# Side-chain replacements in a minibinder against a peptidase M15A domain protein

The target was a bacterial Peptidase M15A C-terminal domain-containing protein.

Target sequence: MNILKFCALVITLRAKWPFSVTSWGRTVKHNKDVGGVEGSDHLMWLGMDVILEPMEKNLDFEKDAGKIGLTALFENDHYHLQINRI

Starting binder sequence: QSEMEILKALILSIVELSPDGDIEAVDEEDLPPRQRRLFRRLRRMYRESPEGFQRYIAREMLAFLNSNQ

The two are predicted to dock like this:
């Protein structure tokens, strides 16, 4: 799985849902410092944390992400976007 | 057309031509002419360092995603 595929999906989602990015990618050291797990999708650049306005659970956003091949997980103060497997 | 818009369009073109986003699977001749110079630069970056390529793409995409809503 490749960063360009993930970017294409994010560009597509952003065309309808104007969001801001708060986190994307980490070094192995930084990932350990913040308590992340090895193999995190941030380490492979296939996962991204975003902020909606308003930042609240939004089932339409989740549905639209799923239609194009992203999973949007609500984590209270942000959404985590990750590429769907299969 | 700005360099950021060309990069965005190029990423979409690469993925349309190679659904897995494999830059090595894309033939330059299948790209619009205005994307080819940037494509050659990206392909060279990827070949020199796949990790460096990934960081460049991430940096440029962050600039795009956070600079203009």
């Amino acid at each position: 799985m490749n960063i360009l595929k993930f970017c294409a999906l994010v560009i597509t989602l952003r065309a309808k849902w104007p969001f801001s990015v708060t986190s994307w990618g980490r070094t192995v050291k930084h990932n350990k410092d913040v308590g992340g797990v090895e193999g995190s999708d941030h380490l492979m650049w296939l996962g991204m944390d975003v902020i909606l306005e308003p930042m609240e659970k939004n089932l339409d956003f989740e549905k639209d992400a799923g239609k194009i091949g992203l999973t949007a997980l609500f984590e209270n103060d942000h959404y985590h976007l990750q590429i769907n497997r299969i | 057309q700005s360099e950021m818009e060309i990069l965005k369009a190029l990423i979409l073109s690469i993925v349309e031509l190679s659904p897995d986003g494999d830059i090595e699977a894309v033939d330059e001749e299948d790209l619009p002419p205005r994307q080819r110079r940037l494509f050659r630069r990206l392909r060279r970056m990827y070949r020199e360092s796949p990790e460096g390529f990934q960081r460049y793409i991430a940096r440029e995409m962050l600039a795009f995603l956070n600079s203009n809503q």

All structures and binding outcomes described here were predicted by computation, and none was measured.

## Trial 1

The binder replacements K8L, I11F, V15L and M61Y ranked far lower than the starting design, which was retained. The variant could not be placed reliably on the target. The original residues had covered target L4, K5, C7, A8, I11 and W24, so bulkier side chains may have crowded this surface.

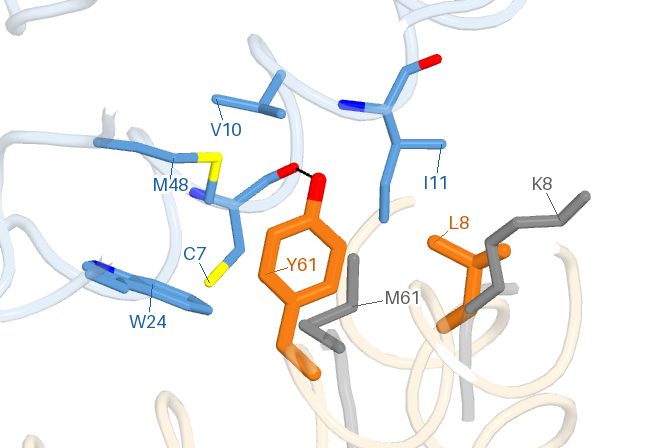
Binder M61Y and K8L, with old side chains gray, new ones orange, and target C7, V10, I11, W24 and M48 blue. These views use one predicted model apiece and draw its polar contacts as dashes; the text follows the consensus of the predictions, so the two can differ.

## Trial 2

With L12F and Q54S, computed binding was essentially unchanged, and neither was kept. In the binder's first helix, F12 lay against target A8 and I11, as leucine had. In its third helix, the shorter S54 still reached target W45 but lost I3.

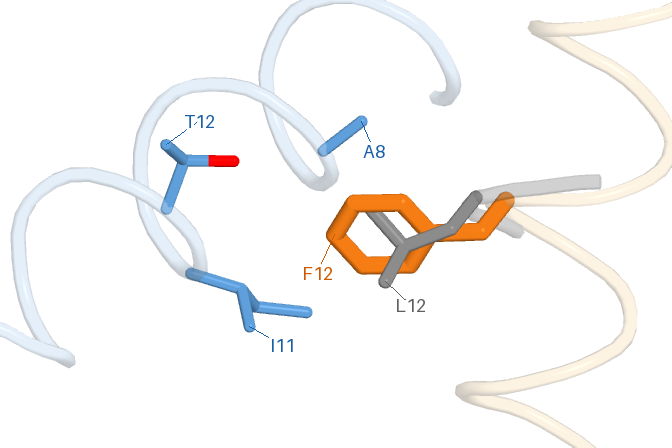
Binder L12F beside target A8, I11 and T12.

## Trial 3

Combining K8R, L12F, Q54S and L65I improved the modelled interface, giving a new best design so far. Binder I65, in the third helix, kept target R14 and V21, exchanged V10 and M48 for I11, and lost a backbone hydrogen bond to R14. Binder R8 only grazed target I11, while binder E51 gained a hydrogen bond to target W45. Since L12F and Q54S had been neutral together, K8R or L65I probably contributed.

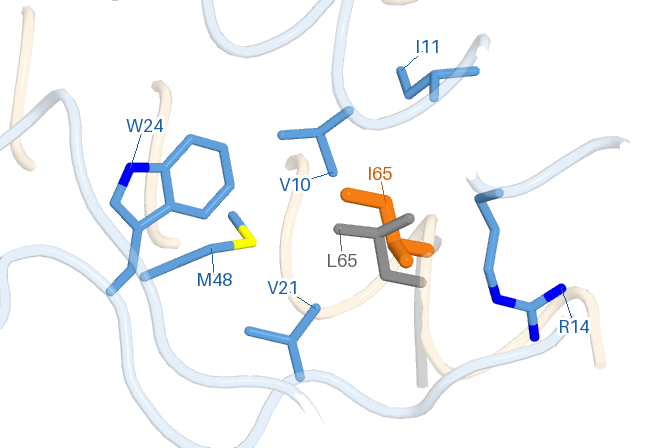
Binder L65I among target V10, I11, R14, V21 and M48.

## Trial 4

S54K and M61F sent computed binding sharply down and were discarded. Binder K54 met target I3 instead of W45. The F61 ring added target V10, I11 and M48 to methionine's C7 and W24, but binder N66 lost its hydrogen bond to the target V21 backbone. The rigid ring may have displaced the helix despite reaching more hydrophobic surface.

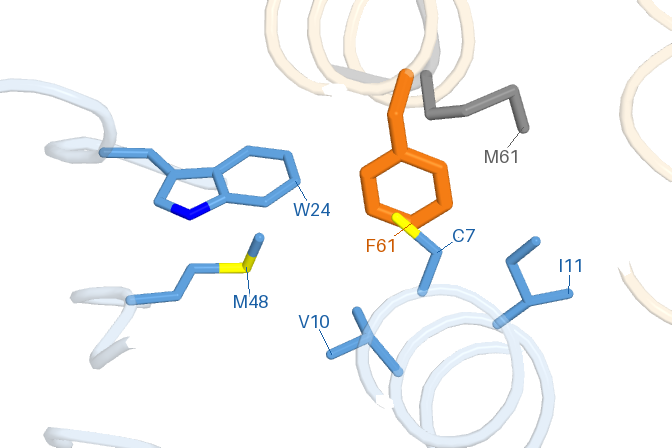
Binder M61F among target C7, V10, I11, W24 and M48.

## Trial 5

The binder loop replacements P19L, D20G, G21K and D22S ranked far below the best design so far. Position 19 lost its backbone hydrogen bond to target K5, and position 20 its bond to the target N2 backbone, although other bonds to N2 persisted. Removing proline and moving glycine may have changed the loop's preferred shape.

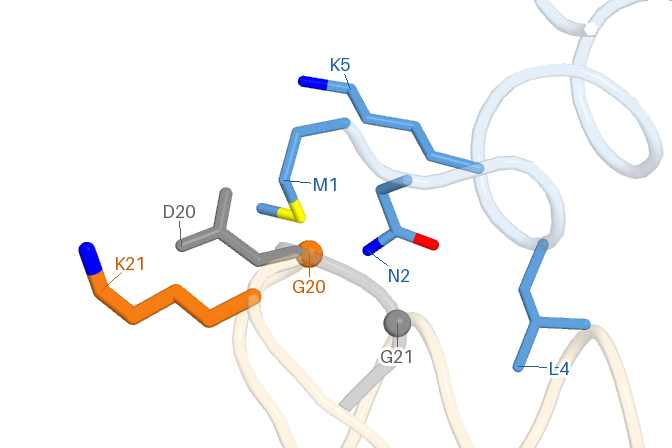
Binder D20G and G21K near target M1, N2, L4 and K5.

## Trial 6

P19T, L62F, N66M and N68A were together expected to hurt, and were dropped. Binder F62 preserved leucine's contacts with target V21 and W24. M66, lacking asparagine's amide, rested against target V21 without hydrogen bonding to its backbone, and binder E51 left target W45. These polar losses may have contributed, as may the weakened contact of binder position 19 with target K5.

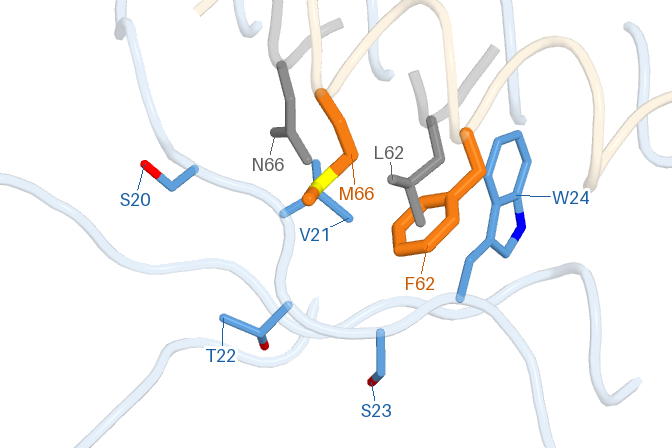
Binder L62F and N66M beside target S20, V21 and W24.

## Trial 7

After R8Q, D20E, E51D and F53I, the modelled interface deteriorated greatly, and the set was rejected. Binder D51 lost glutamate's hydrogen bond and packing with target W45, plausibly through its shorter reach. Binder I53 met target M1, whereas phenylalanine had covered I3 and L4, and the backbone of binder residue 20 also shifted from target N2 to M1.

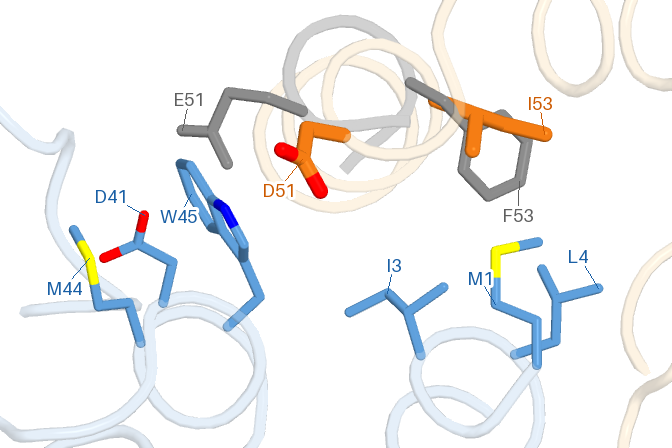
Binder E51D and F53I near target M1, I3, L4 and W45.

## Trial 8

P19V and R55K left the ranking about level and were not adopted. Binder K55 lay against target W45 as arginine had, consistent with both offering a long aliphatic stem. Binder V19 lost the backbone hydrogen bond to target K5, suggesting that this bond was dispensable.

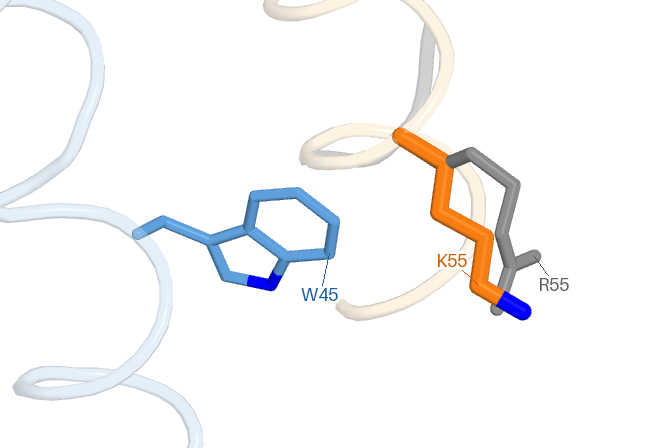
Binder R55K beside target W45.

## Trial 9

I14M, V15M, P19Q and D22Y were expected to hurt severely and were not kept. Binder I14 and V15 had rested against target L4 and K5, but no dependable binding arrangement emerged for the variant. Contacts therefore could not explain the decline.

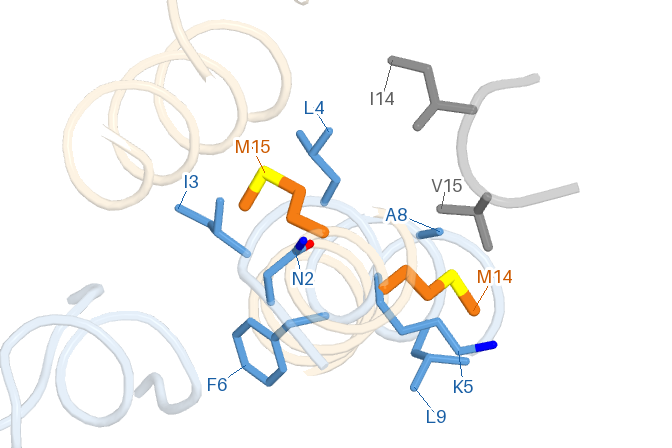
Binder I14M and V15M, laid onto the earlier design's pose, near target L4, K5 and A8.

## Trial 10

Computed binding went down steeply with I11V, D20V, N66I and Q69S, which were discarded. Binder V11 still met target L4, and S69 gained a hydrogen bond to target R14. However, binder positions 20 and 66 lost their bonds to the backbones of target N2 and V21, and binder E51 disengaged from target W45. These losses may have outweighed the gain.

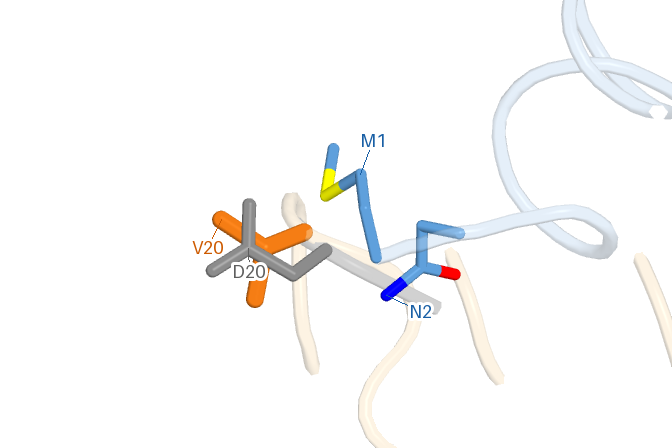
Binder D20V near target M1 and N2.

## Trial 11

The single replacement M4R ranked higher and was carried forward. Neither residue at this position in the binder's first helix made a persistent target contact, so contacts did not explain the gain. Arginine may simply have suited a solvent-facing site better than methionine.

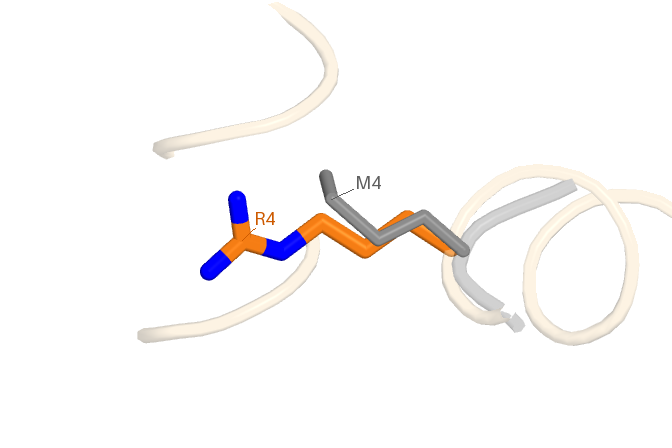
Binder M4R, with no target residue close enough to draw.

## Trial 12

F12M, D20L, S54Y and A58I lowered computed binding and were set aside. Binder M12 retained target A8 and I11, while L20 lost the backbone hydrogen bond to target N2. The larger Y54 and I58 both reached target I3, which binder F53 and I57 then lost, and binder E51 no longer hydrogen bonded to target W45. The added bulk may have displaced its neighbours.

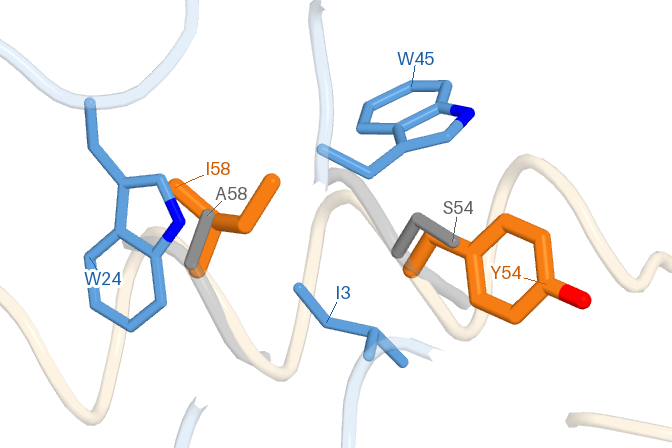
Binder A58I and S54Y beside target I3, W24 and W45.

## Trial 13

With P19D, G21A, A58F and M61I, the modelled interface deteriorated markedly, and none was retained. Binder F58 extended beyond alanine's partners to target I3 and F6, while branched I61 exchanged target W24 for I11. The binder loop bonded to the target M1 backbone, and binder E51 lost its hydrogen bond to target W45. An overfilled site near target W24 was one possible cause.

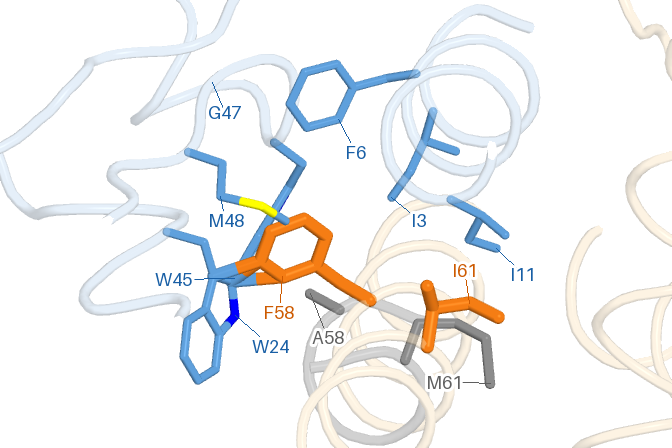
Binder A58F and M61I among target I3, F6, I11, W24 and W45.

## Trial 14

L62T and N68Q were expected to help, and both entered the best design so far. The smaller binder T62 kept target V21 but released W24, and Q68 preserved the backbone hydrogen bond to target R14. Binder I65 and N66 gained packing against target V21 and S20, respectively. The end of the helix may have settled closer, although neither replacement was tested alone.

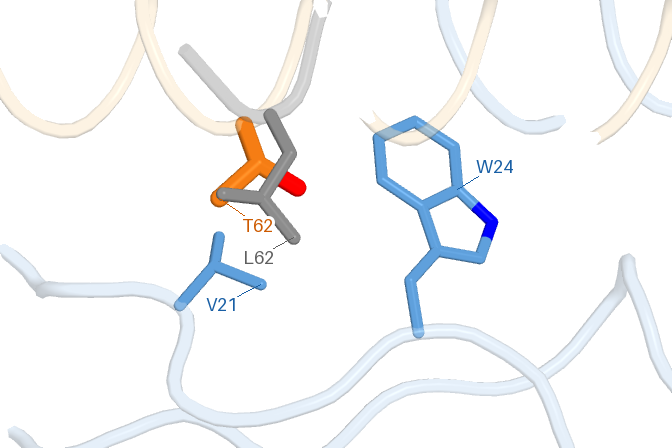
Binder L62T beside target V21 and W24.

## Trial 15

D20L, F53H, S54A and R55K made no appreciable difference to computed binding and were not carried forward. Binder L20 kept the hydrogen bond to target N2, which used the binder's main chain, and A54 and K55 stayed against target W45. Binder H53 only brushed target I3 and L4, so phenylalanine's fuller packing appeared nonessential in this combination.

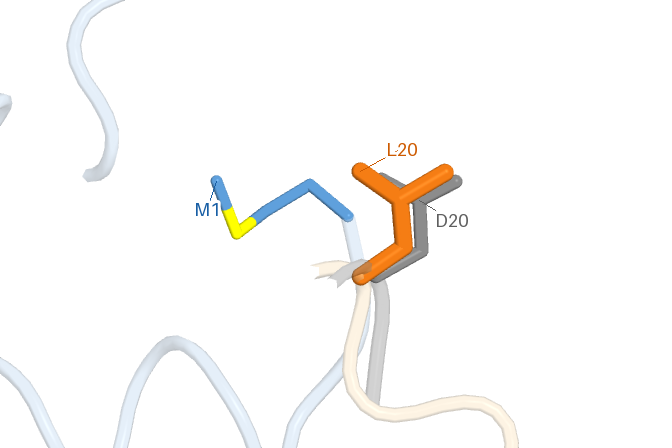
Binder D20L near target M1.

## Trial 16

E51I alone ranked about level with the best design so far, and glutamate was retained. Isoleucine lost the hydrogen bond and most of the packing with target W45, while binder F64 gained contact with target I11. Loss of that bond was thus unlikely to explain the earlier declines by itself.

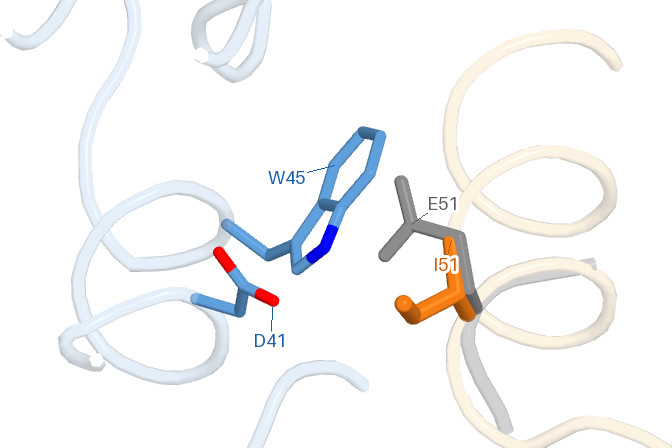
Binder E51I near target D41 and W45.

## Trial 17

A variant carrying F12I, F53Q, R55Y and N66Q ranked far lower and was rejected. Binder I12 and Y55 kept their predecessors' partners, but polar Q53 left target L4 and scarcely reached I3. Binder Q66 held the bond to target V21 but lost S20, and backbone hydrogen bonds from the binder to target N2 and R14 disappeared. Loosening at both ends of the interface may have been responsible.

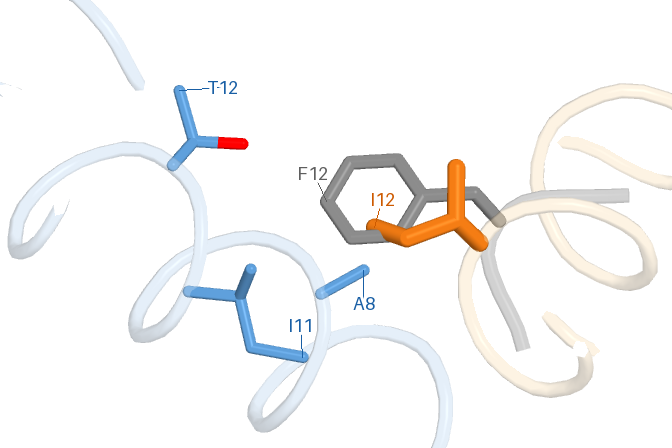
Binder F12I beside target A8, I11 and T12.

## Trial 18

R8V, A58I, M61L and N66M drove computed binding far down and were dropped. Binder I58 added target I3 and L61 added target I11, but M66 lost target S20 and the bond to V21. Hydrogen bonds to target N2 and W45 also vanished. Extra hydrophobic contact in the middle of the helix again seemed to come at the expense of its surroundings.

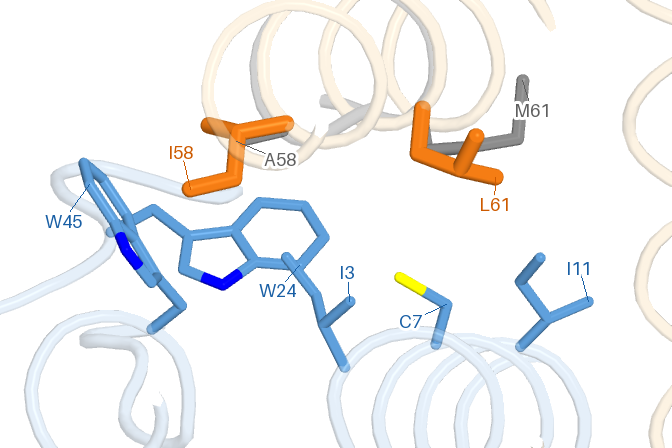
Binder A58I and M61L among target I3, C7, I11, W24 and W45.

## Trial 19

With I65S alone, the modelled interface deteriorated greatly, so isoleucine stayed. Binder I65 had nestled among target I11, R14, F19 and V21, whereas serine only formed hydrogen bonds to R14. Binder N66 also lost target S20, and binder Q68 its bond to R14. The new polar bonds apparently could not make up for vacating a largely hydrophobic site.

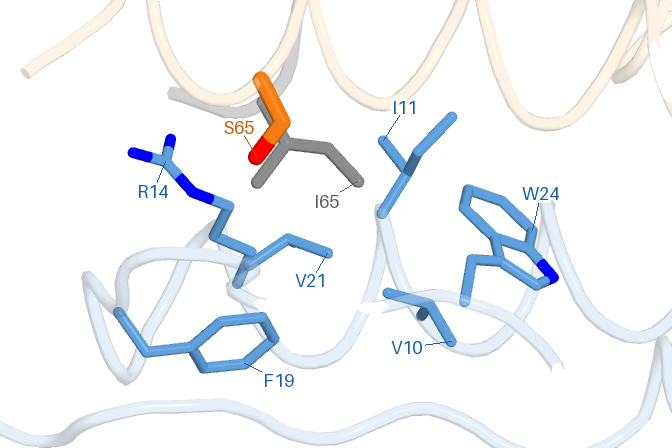
Binder I65S among target I11, R14, F19 and V21.

## Final design and target preferences

The best design overall came from trial 14 and ranked far higher than the start. It carried M4R, K8R, L12F, Q54S, L62T, L65I and N68Q.

Final binder sequence: QSEREILRALIFSIVELSPDGDIEAVDEEDLPPRQRRLFRRLRRMYRESPEGFSRYIAREMTAFINSQQ

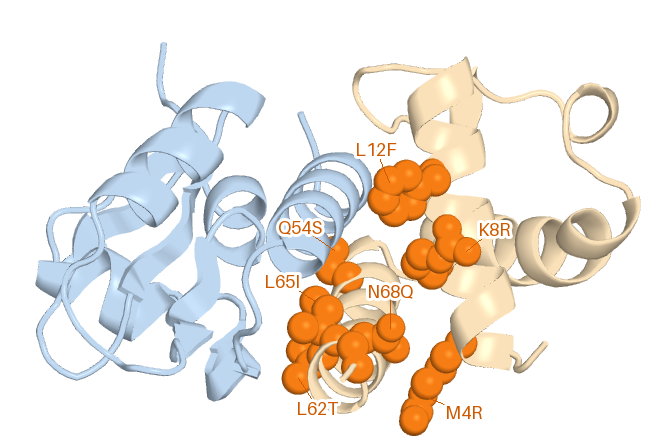
The final complex, with the target pale blue, the binder pale orange, and side chains that differ from the start as orange spheres.

The predictions favored hydrophobic coverage of target I3, L4, A8 and I11, supplied by binder I11, F12, I14, F53 and I57. The clearest preference was at binder position 65, for a branched hydrophobic side chain over a small polar one against target I11, R14, F19 and V21.

Near target W24, they favored a small residue at binder position 58 and flexible methionine at 61. Beside target V21, they favored compact threonine at 62 and hydrogen-bonding asparagine at 66. These preferences were inferred from combined replacements. Main-chain hydrogen bonds from binder positions 20, 21 and 68 held target N2 and R14 at the edges, while binder positions 51, 54 and 55, around target W45, tolerated some variation.

The predictions argued against serine at binder position 65 and, less directly, against bulk at 58, rings or branching at 61, nonpolar residues at 66 and wholesale replacement of loop residues 19 to 22.